Engineer: Here are the two sequences we start from. The target is a cupin type-2 domain-containing protein from a marine metagenome, and the binder is a 73-residue minibinder.

Target sequence: MTEPKDLPYTIRGRELIARTDGLKVQILTLAAGEEIPWHSHTIIDDDFFCMEGPMIIETRRPGGAQQLKPGQTFKVPSGQPHRVTGVVGGSCRFLLVQGIGEHDWVPE

Starting binder: MSEEELRELIEEIIEELKEEIRELVREYDEGKISARELRRRLRQLVQPAAEAWQALRRAYEAEEALRRRRRRR

Backbone model:
Amino acid sequence: MTEPKDLPYTIRGRELIARTDGLKVQILTLAAGEEIPWHSHTIIDDDFFCMEGPMIIETRRPGGAQQLKPGQTFKVPSGQPHRVTGVVGGSCRFLLVQGIGEHDWVPE
Amino acid sequence: MSEEELRELIEEIIEELKEEIRELVREYDEGKISARELRRRLRQLVQPAAEAWQALRRAYEAEEALRRRRRRR
Repeated sequence: MTEPKDLPYTIRGRELIARTDGLKVQILTLAAGEEIPWHSHTIIDDDFFCMEGPMIIETRRPGGAQQLKPGQTFKVPSGQPHRVTGVVGGSCRFLLVQGIGEHDWVPE
Repeated sequence: MSEEELRELIEEIIEELKEEIRELVREYDEGKISARELRRRLRQLVQPAAEAWQALRRAYEAEEALRRRRRRR
């Protein structure tokens, strides 16, 4: 399954770069004040590659916050709740690699 | 350089990056590289591209700061 038809958030940009069975590569752009709200994926990992930042990926179980500058990366394993913002509510842009397996989006 | 020229250069870097990403995903889909190799190569592609356009952006911002000081004097 792809992501839910109506995702519960709006961001400045979401560009599909490549898709194959079980894997999706996108570039996402968050304008100032935008976020990807708390969620998890049951099967796939989210692998973040910061292009413009700084950006922050907050997590639960375990709790934490990973700040990324351009060129830095962070992977959120399946099942782990996370939230994505620009640092201090600023803008950011990143490559997101989602895989491998069936996609979903679980509100947390 | 102008803001338009900066934007165009950054867009060129991004378009080249996209083409390289598509090729790597194709190689993965064809079974030529593993998922782990794909992730490693993507990191190797993204890091220098991000550094390059950040360097261009910093240069532009420095020039703009100098121009603003001159105009206010």

Engineer: What does the site look like, and what kind of evidence do we have?

Analyst: Structures and verdicts alike are computed; no affinity has been measured. The modelled site is mostly target β-strand. Its greasy patches include Ile17, Leu23, Phe49, Met51, Leu95 and Val97, with charges at Glu15, Asp47, Lys75 and Arg93. Two binder helices cover it. On helix 1, Lys18 pairs with target Glu15, and Tyr28 rests on Thr20 and Leu23. On helix 2, Leu42 and Val46 meet Phe49, and Ala50 meets Met51 and Pro70.

Engineer: The first candidate changes two helix 2 residues, Ala35→Tyr and Arg39→Leu. What happens?

Analyst: The pair is predicted to be helpful, and it becomes the baseline. Ala35 reaches only target Ile100, while Tyr35 also covers Leu23, Val97 and Gly99. Arg39 has a salt bridge with Asp47 but sits near the like-charged Lys75; Leu39 gives up both and lies against Asp47 and Val97. A likely reason is that greasy and aromatic surface suits this patch, though the two edits aren't separated.

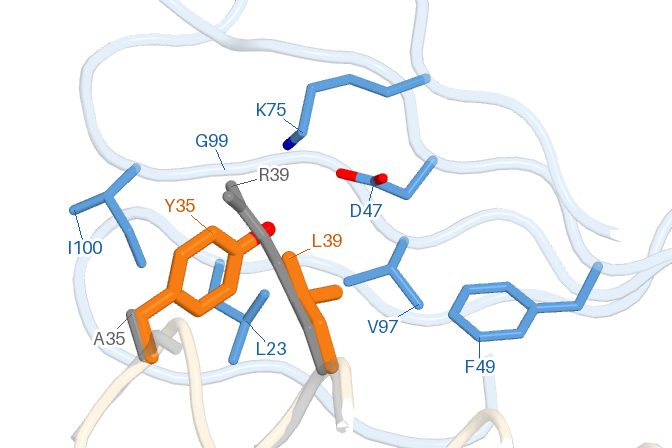
Close-up of Arg39→Leu and Ala35→Tyr, old side chains gray and new ones orange, with target residues including Leu23, Asp47, Val97 and Ile100 in blue. Throughout, dashed lines are the polar contacts of just the one model drawn; the description keeps to bonds found in a majority of the models.

Engineer: Next come Lys18→Asn on helix 1, with Tyr35→Ile and Ala50→Phe on helix 2.

Analyst: This candidate is predicted to be very harmful, so the baseline stands. Lys18 had its salt bridge with target Glu15, Tyr35 its broad contact around Val97, and Ala50 a small footprint on Met51 and Pro70. The model no longer places the binder with confidence, so the new contacts can't be read. Asn can't replace the lysine's charge, which may contribute, but three edits share the blame.

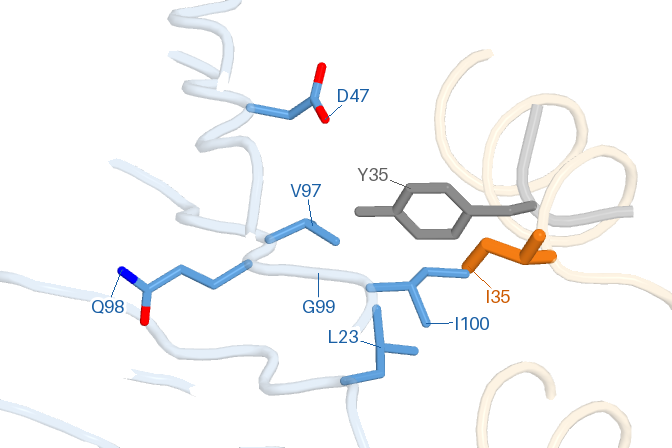
Close-up of Tyr35→Ile, with target residues including Leu23, Val97, Gly99 and Ile100.

Engineer: What about Ile14→Asp on helix 1 with Arg58→Val near the end of helix 2?

Analyst: Predicted harmless: no real change, and the baseline stays. Ile14 only grazes target Met51 and Arg93, whereas Asp14 forms a salt bridge with Arg93. Meanwhile binder Trp53 loses its hydrogen bond to the backbone of Met51, which may offset the gain. Residue 58 has no steady contact either way.

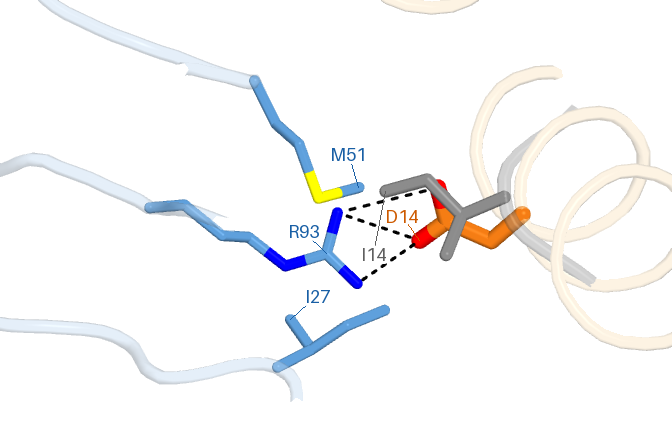
Close-up of Ile14→Asp, with target residues Ile27, Met51 and Arg93.

Engineer: Then Lys18→Arg on helix 1 and Leu38→Val on helix 2. The first keeps the positive charge.

Analyst: Even so, the modelled interaction gets weaker, and the baseline is kept. Arg18 holds the salt bridge with target Glu15 and the contact with Ile17 but loses Ile27. Nearby, Arg22 drops its hydrogen bond to the backbone of Ile17. Leu38 had only a faint touch on Leu23, and Val38 has none. The lost helix 1 contacts may explain the drop, so charge alone doesn't seem to be enough at position 18.

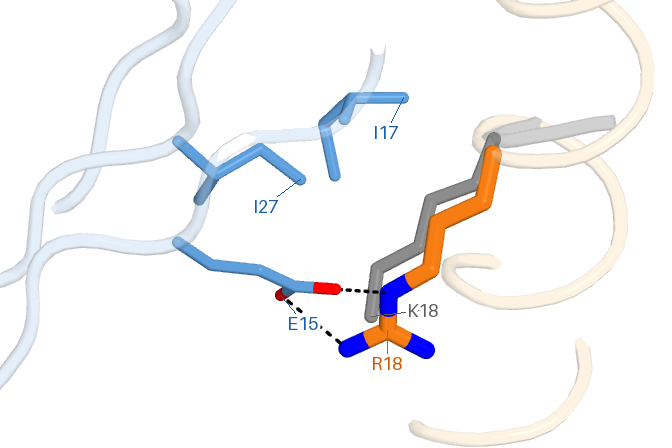
Close-up of Lys18→Arg, with target residues Glu15, Ile17 and Ile27.

Engineer: The next candidate has three helix 2 edits: Tyr35→Ser, Leu39→Gly and Arg43→His.

Analyst: The modelled interaction gets much weaker, and the baseline holds. Ser35 keeps only target Ile100, losing Leu23, Val97 and Gly99. Gly39 has no side chain to lay on Asp47 and Val97. His43 makes just a light touch on Phe49 and Thr73, where Arg43 rested more firmly. Losing so much buried surface is the probable cause, though the shares can't be divided.

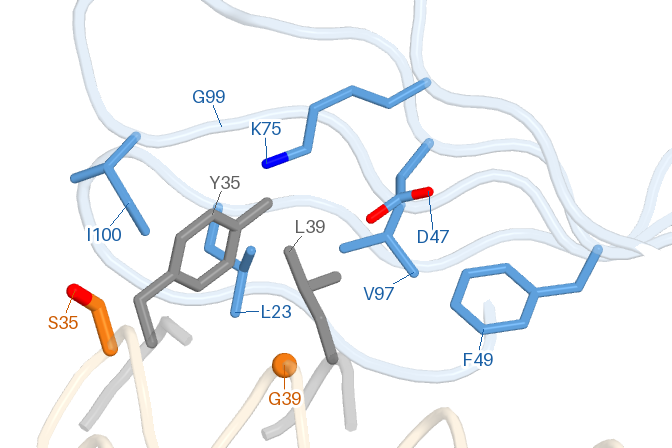
Close-up of Tyr35→Ser and Leu39→Gly, with target residues including Leu23, Asp47, Phe49 and Val97.

Engineer: Now helix 1 again: Ile14→Glu, Arg22→Trp and Asp29→Ser.

Analyst: No meaningful change is predicted, so the baseline remains. Glu14 gains a salt bridge with target Arg93 but sits near the like-charged Glu15. Trp22 swaps the arginine's contacts at Ile17, including the backbone hydrogen bond, for Ala18. Ser29 still touches Thr20 without the hydrogen bond Asp29 made. Gains and losses may simply balance.

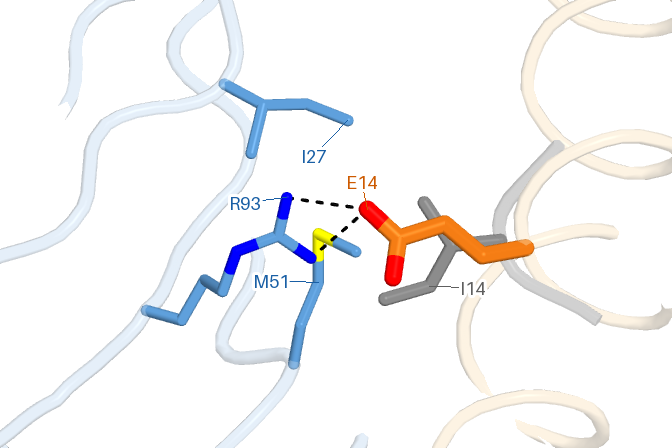
Close-up of Ile14→Glu, with target residues Ile27, Met51 and Arg93.

Engineer: And Glu11→Lys with Ile14→Ser, both on helix 1?

Analyst: Harmless, by prediction, and not carried forward. Glu11 had a salt bridge with target Arg93; Lys11, with the wrong charge for that partner, has no steady contact. Ser14 only brushes Arg93, much as Ile14 did. The bridge at this edge of the site seems to count for little.

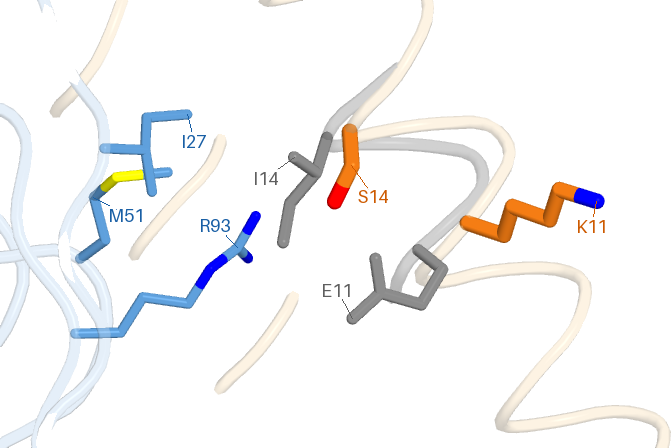
Close-up of Ile14→Ser and Glu11→Lys, with target residues Ile27, Met51 and Arg93.

Engineer: Three helix 2 edits follow: Arg43→Gly, Ala50→Val and Arg68→Gly.

Analyst: Together they are predicted to be helpful, and this candidate becomes the new baseline. Val50 touches the same target residues as Ala50, Met51 and Pro70, with a somewhat larger greasy side chain. Gly43 keeps only a faint touch on Phe49 and gives up Thr73. Residue 68 has no steady contact before or after. The listed contacts don't really explain the gain, and no single edit can claim it.

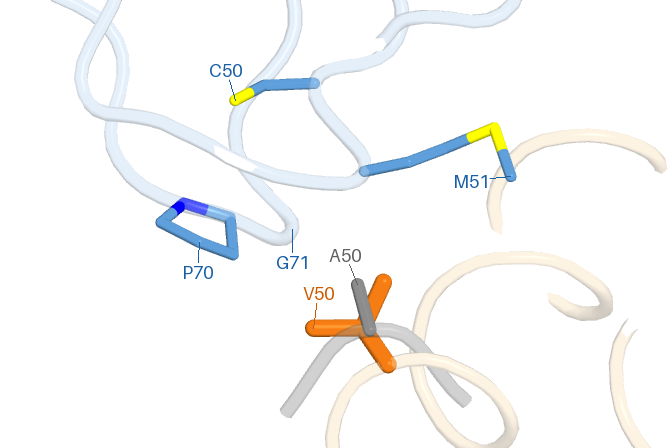
Close-up of Ala50→Val, with target residues Cys50, Met51, Pro70 and Gly71.

Engineer: On that baseline, try Leu17→Tyr on helix 1 and Leu39→Met on helix 2.

Analyst: The pair is predicted to be harmful, so the baseline is unchanged. Tyr17 rests more fully on target Met51 than Leu17 did, and Met39 keeps all of Leu39's partners: Asp47, Phe49 and Val97. However, binder Tyr35 loses Val97 and Gly99. That loss may outweigh the gain, but which edit causes it is unclear.

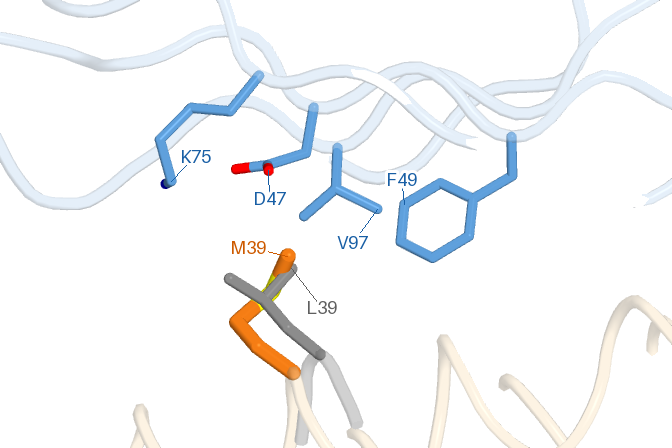
Close-up of Leu39→Met, with target residues Asp47, Phe49, Lys75 and Val97.

Engineer: Next, Lys18→Val and Asp29→Pro on helix 1, plus Gln47→Met on helix 2.

Analyst: Weaker again in the model; the baseline stands. Val18 keeps target Ile17 but loses Ile27 and the salt bridge with Glu15. Pro29 still meets Thr20 without the aspartate's hydrogen bond, and proline generally fits poorly within a helix. Met47 does rest more firmly on Gly71. The lost polar contacts on helix 1 are a plausible reason, with the three edits unseparated.

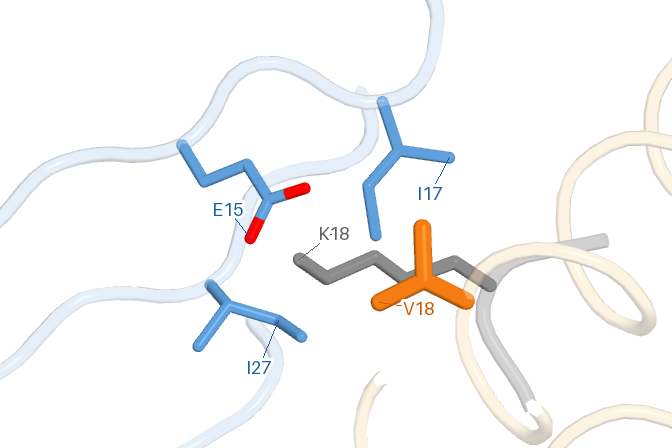
Close-up of Lys18→Val, with target residues Glu15, Ile17 and Ile27.

Engineer: Ile14→Asp returns, now with Glu4→Ala, both on helix 1.

Analyst: There is no real difference from the baseline, which is retained. Asp14 again forms a salt bridge with target Arg93, where Ile14 has only a slight touch. Position 4 has no steady contact with either residue. An exposed salt bridge often adds little, which may be the case here.

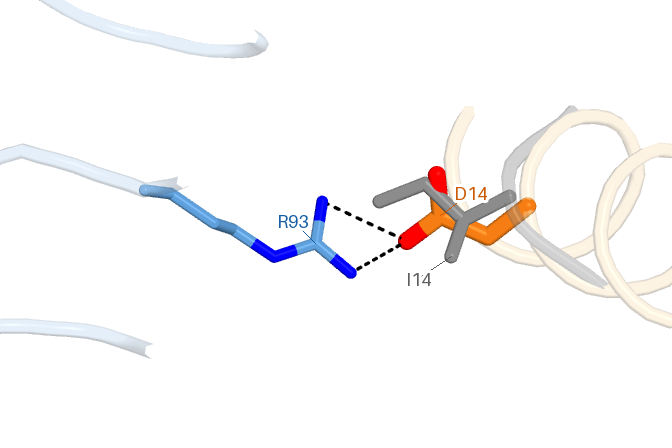
Close-up of Ile14→Asp, with target residue Arg93.

Engineer: Then Leu17→Met and Lys18→Arg on helix 1, with Leu39→Glu on helix 2.

Analyst: This combination is predicted to be harmful, and the baseline isn't replaced. Met17 gains a firmer hold on target Met51. Arg18 keeps Glu15 and Ile17 but loses Ile27, as it did before. Glu39 gives up the greasy contact with Phe49 and Val97; it pairs with Lys75 but sits near the like-charged Asp47. That repulsion and the lost greasy contact could both contribute.

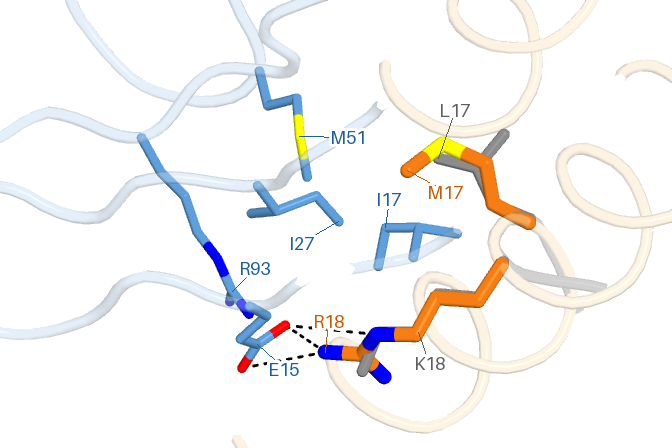
Close-up of Lys18→Arg and Leu17→Met, with target residues including Glu15, Ile27, Met51 and Arg93.

Engineer: What do Tyr28→Val and Asp29→His on helix 1 do, with Gly43→Arg on helix 2?

Analyst: About even with the baseline, so nothing is carried forward. Val28 keeps target Leu23 but loses Thr20 and Ile100. His29 retains the hydrogen bond to Thr20, and Arg43 recovers contact with Phe49 and Thr73. Binder Val25 also picks up Thr20 and Leu23, which may compensate for the smaller residue 28.

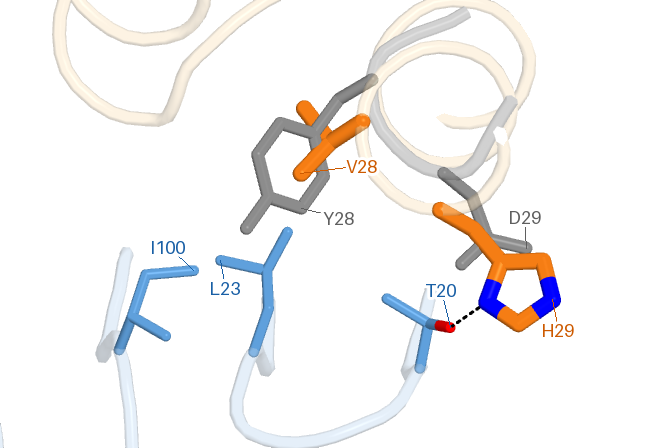
Close-up of Tyr28→Val and Asp29→His, with target residues Thr20, Leu23 and Ile100.

Engineer: And Ser2→Thr in the N-terminal loop with Glu8→Arg on helix 1?

Analyst: Predicted harmless, and the baseline stays put. Neither position has a steady target contact before or after, even though Glu8→Arg reverses a charge. Distance from the site is the simplest explanation.

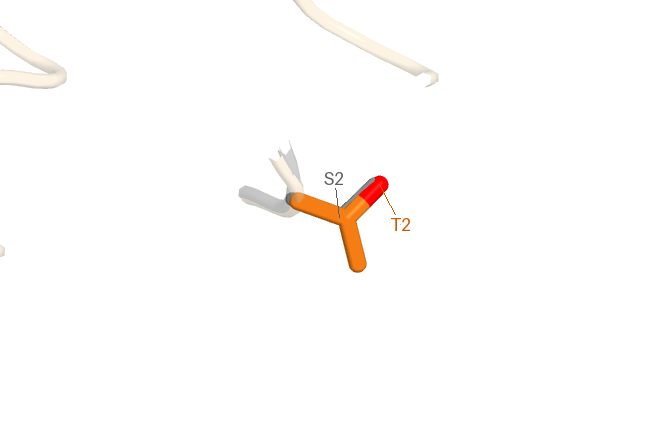
Close-up of Ser2→Thr, with no target residue near enough to be drawn.

Engineer: Now Trp53→Ala and Gln54→Asn, both on helix 2.

Analyst: The prediction barely moves, and the baseline is kept. Trp53 rests on target Met51, while Ala53 has no steady contact. Asn54 grazes Pro70 just as Gln54 did. Losing a large aromatic without penalty suggests that its contact contributes little here.

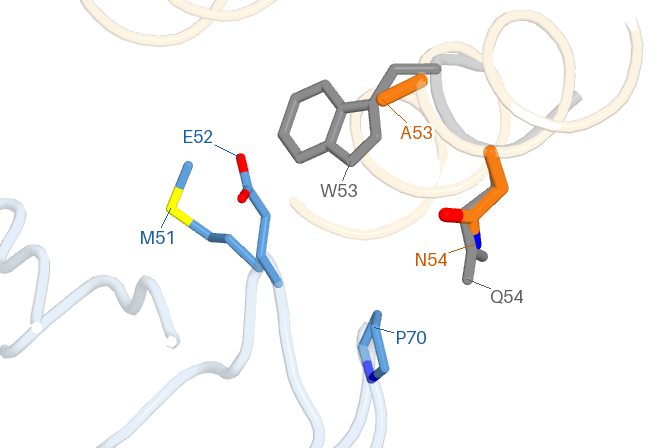
Close-up of Trp53→Ala and Gln54→Asn, with target residues Met51, Glu52 and Pro70.

Engineer: Here is another helix 2 set: Gly43→Met, Val50→Ile and Gln54→Ile.

Analyst: The modelled interaction gets weaker, and the baseline is retained. Met43 trades a faint touch on target Phe49 for contact with Thr73. Ile50 keeps Met51 and Pro70, while Ile54 loses its light touch on Pro70. Binder Gln47 even gains a hydrogen bond to the backbone of Gly71. The contacts don't account for the drop; extra greasy bulk may fit poorly, but that is a guess.

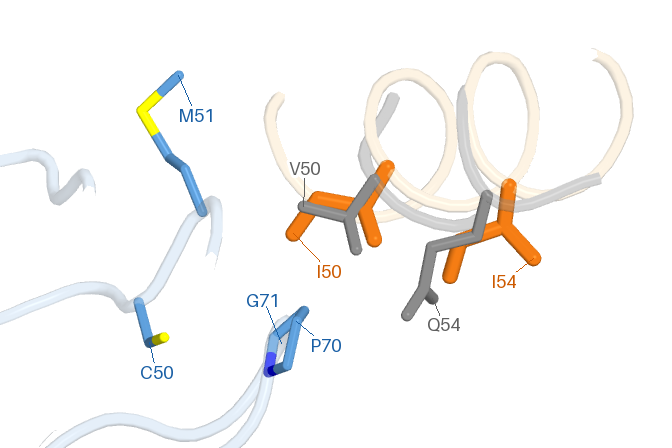
Close-up of Val50→Ile and Gln54→Ile, with target residues Cys50, Met51, Pro70 and Gly71.

Engineer: So which design finishes as the overall best?

Analyst: The one combining Ala35→Tyr, Arg39→Leu, Arg43→Gly, Ala50→Val and Arg68→Gly. It is predicted to be far better than the start, with a confidently modelled interface.

Final binder: MSEEELRELIEEIIEELKEEIRELVREYDEGKISYRELLRRLGQLVQPAVEAWQALRRAYEAEEALRGRRRRR

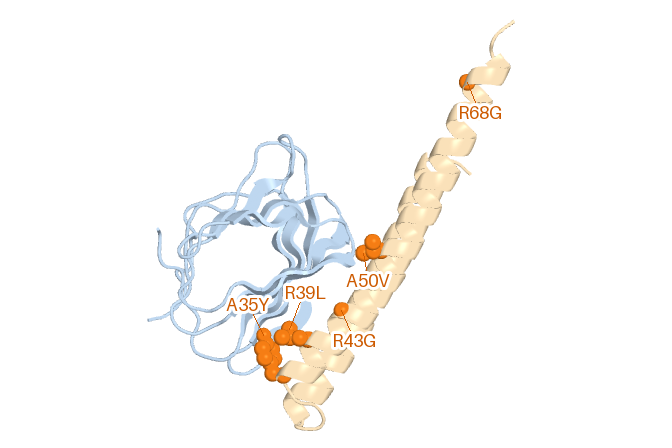
The whole final complex, target pale blue and binder pale orange, with the side chains that differ from the start shown as orange spheres.

Engineer: What does this target want from a binder?

Analyst: The predictions favor a broad aromatic at binder position 35, over target Leu23, Val97, Gly99 and Ile100; candidates with Ile or Ser there fall far behind, though always alongside other edits. Position 39 favors a greasy side chain against Phe49 and Val97. Gly and Glu appear there only in weaker candidates, as does Met, despite keeping the same contacts.

On helix 1, Lys18 looks worth keeping, since it joins a salt bridge with Glu15 to contact with Ile17 and Ile27. Asn, Arg and Val all appear in losing candidates, never alone. Position 50 seems to suit a modest greasy residue: Val is in the best design, while the candidates with Phe or Ile do worse, again in company.

Other positions look tolerant. Asp or Glu at 14 gains a salt bridge with Arg93 but no predicted advantage, and position 53 accepts Ala. Position 29 takes Ser or His, while Pro appears only in a weaker candidate. The predictions therefore favor protecting the greasy center and the Lys18 pairing, and avoiding lost side chains or misplaced charge there, over collecting salt bridges at the edge.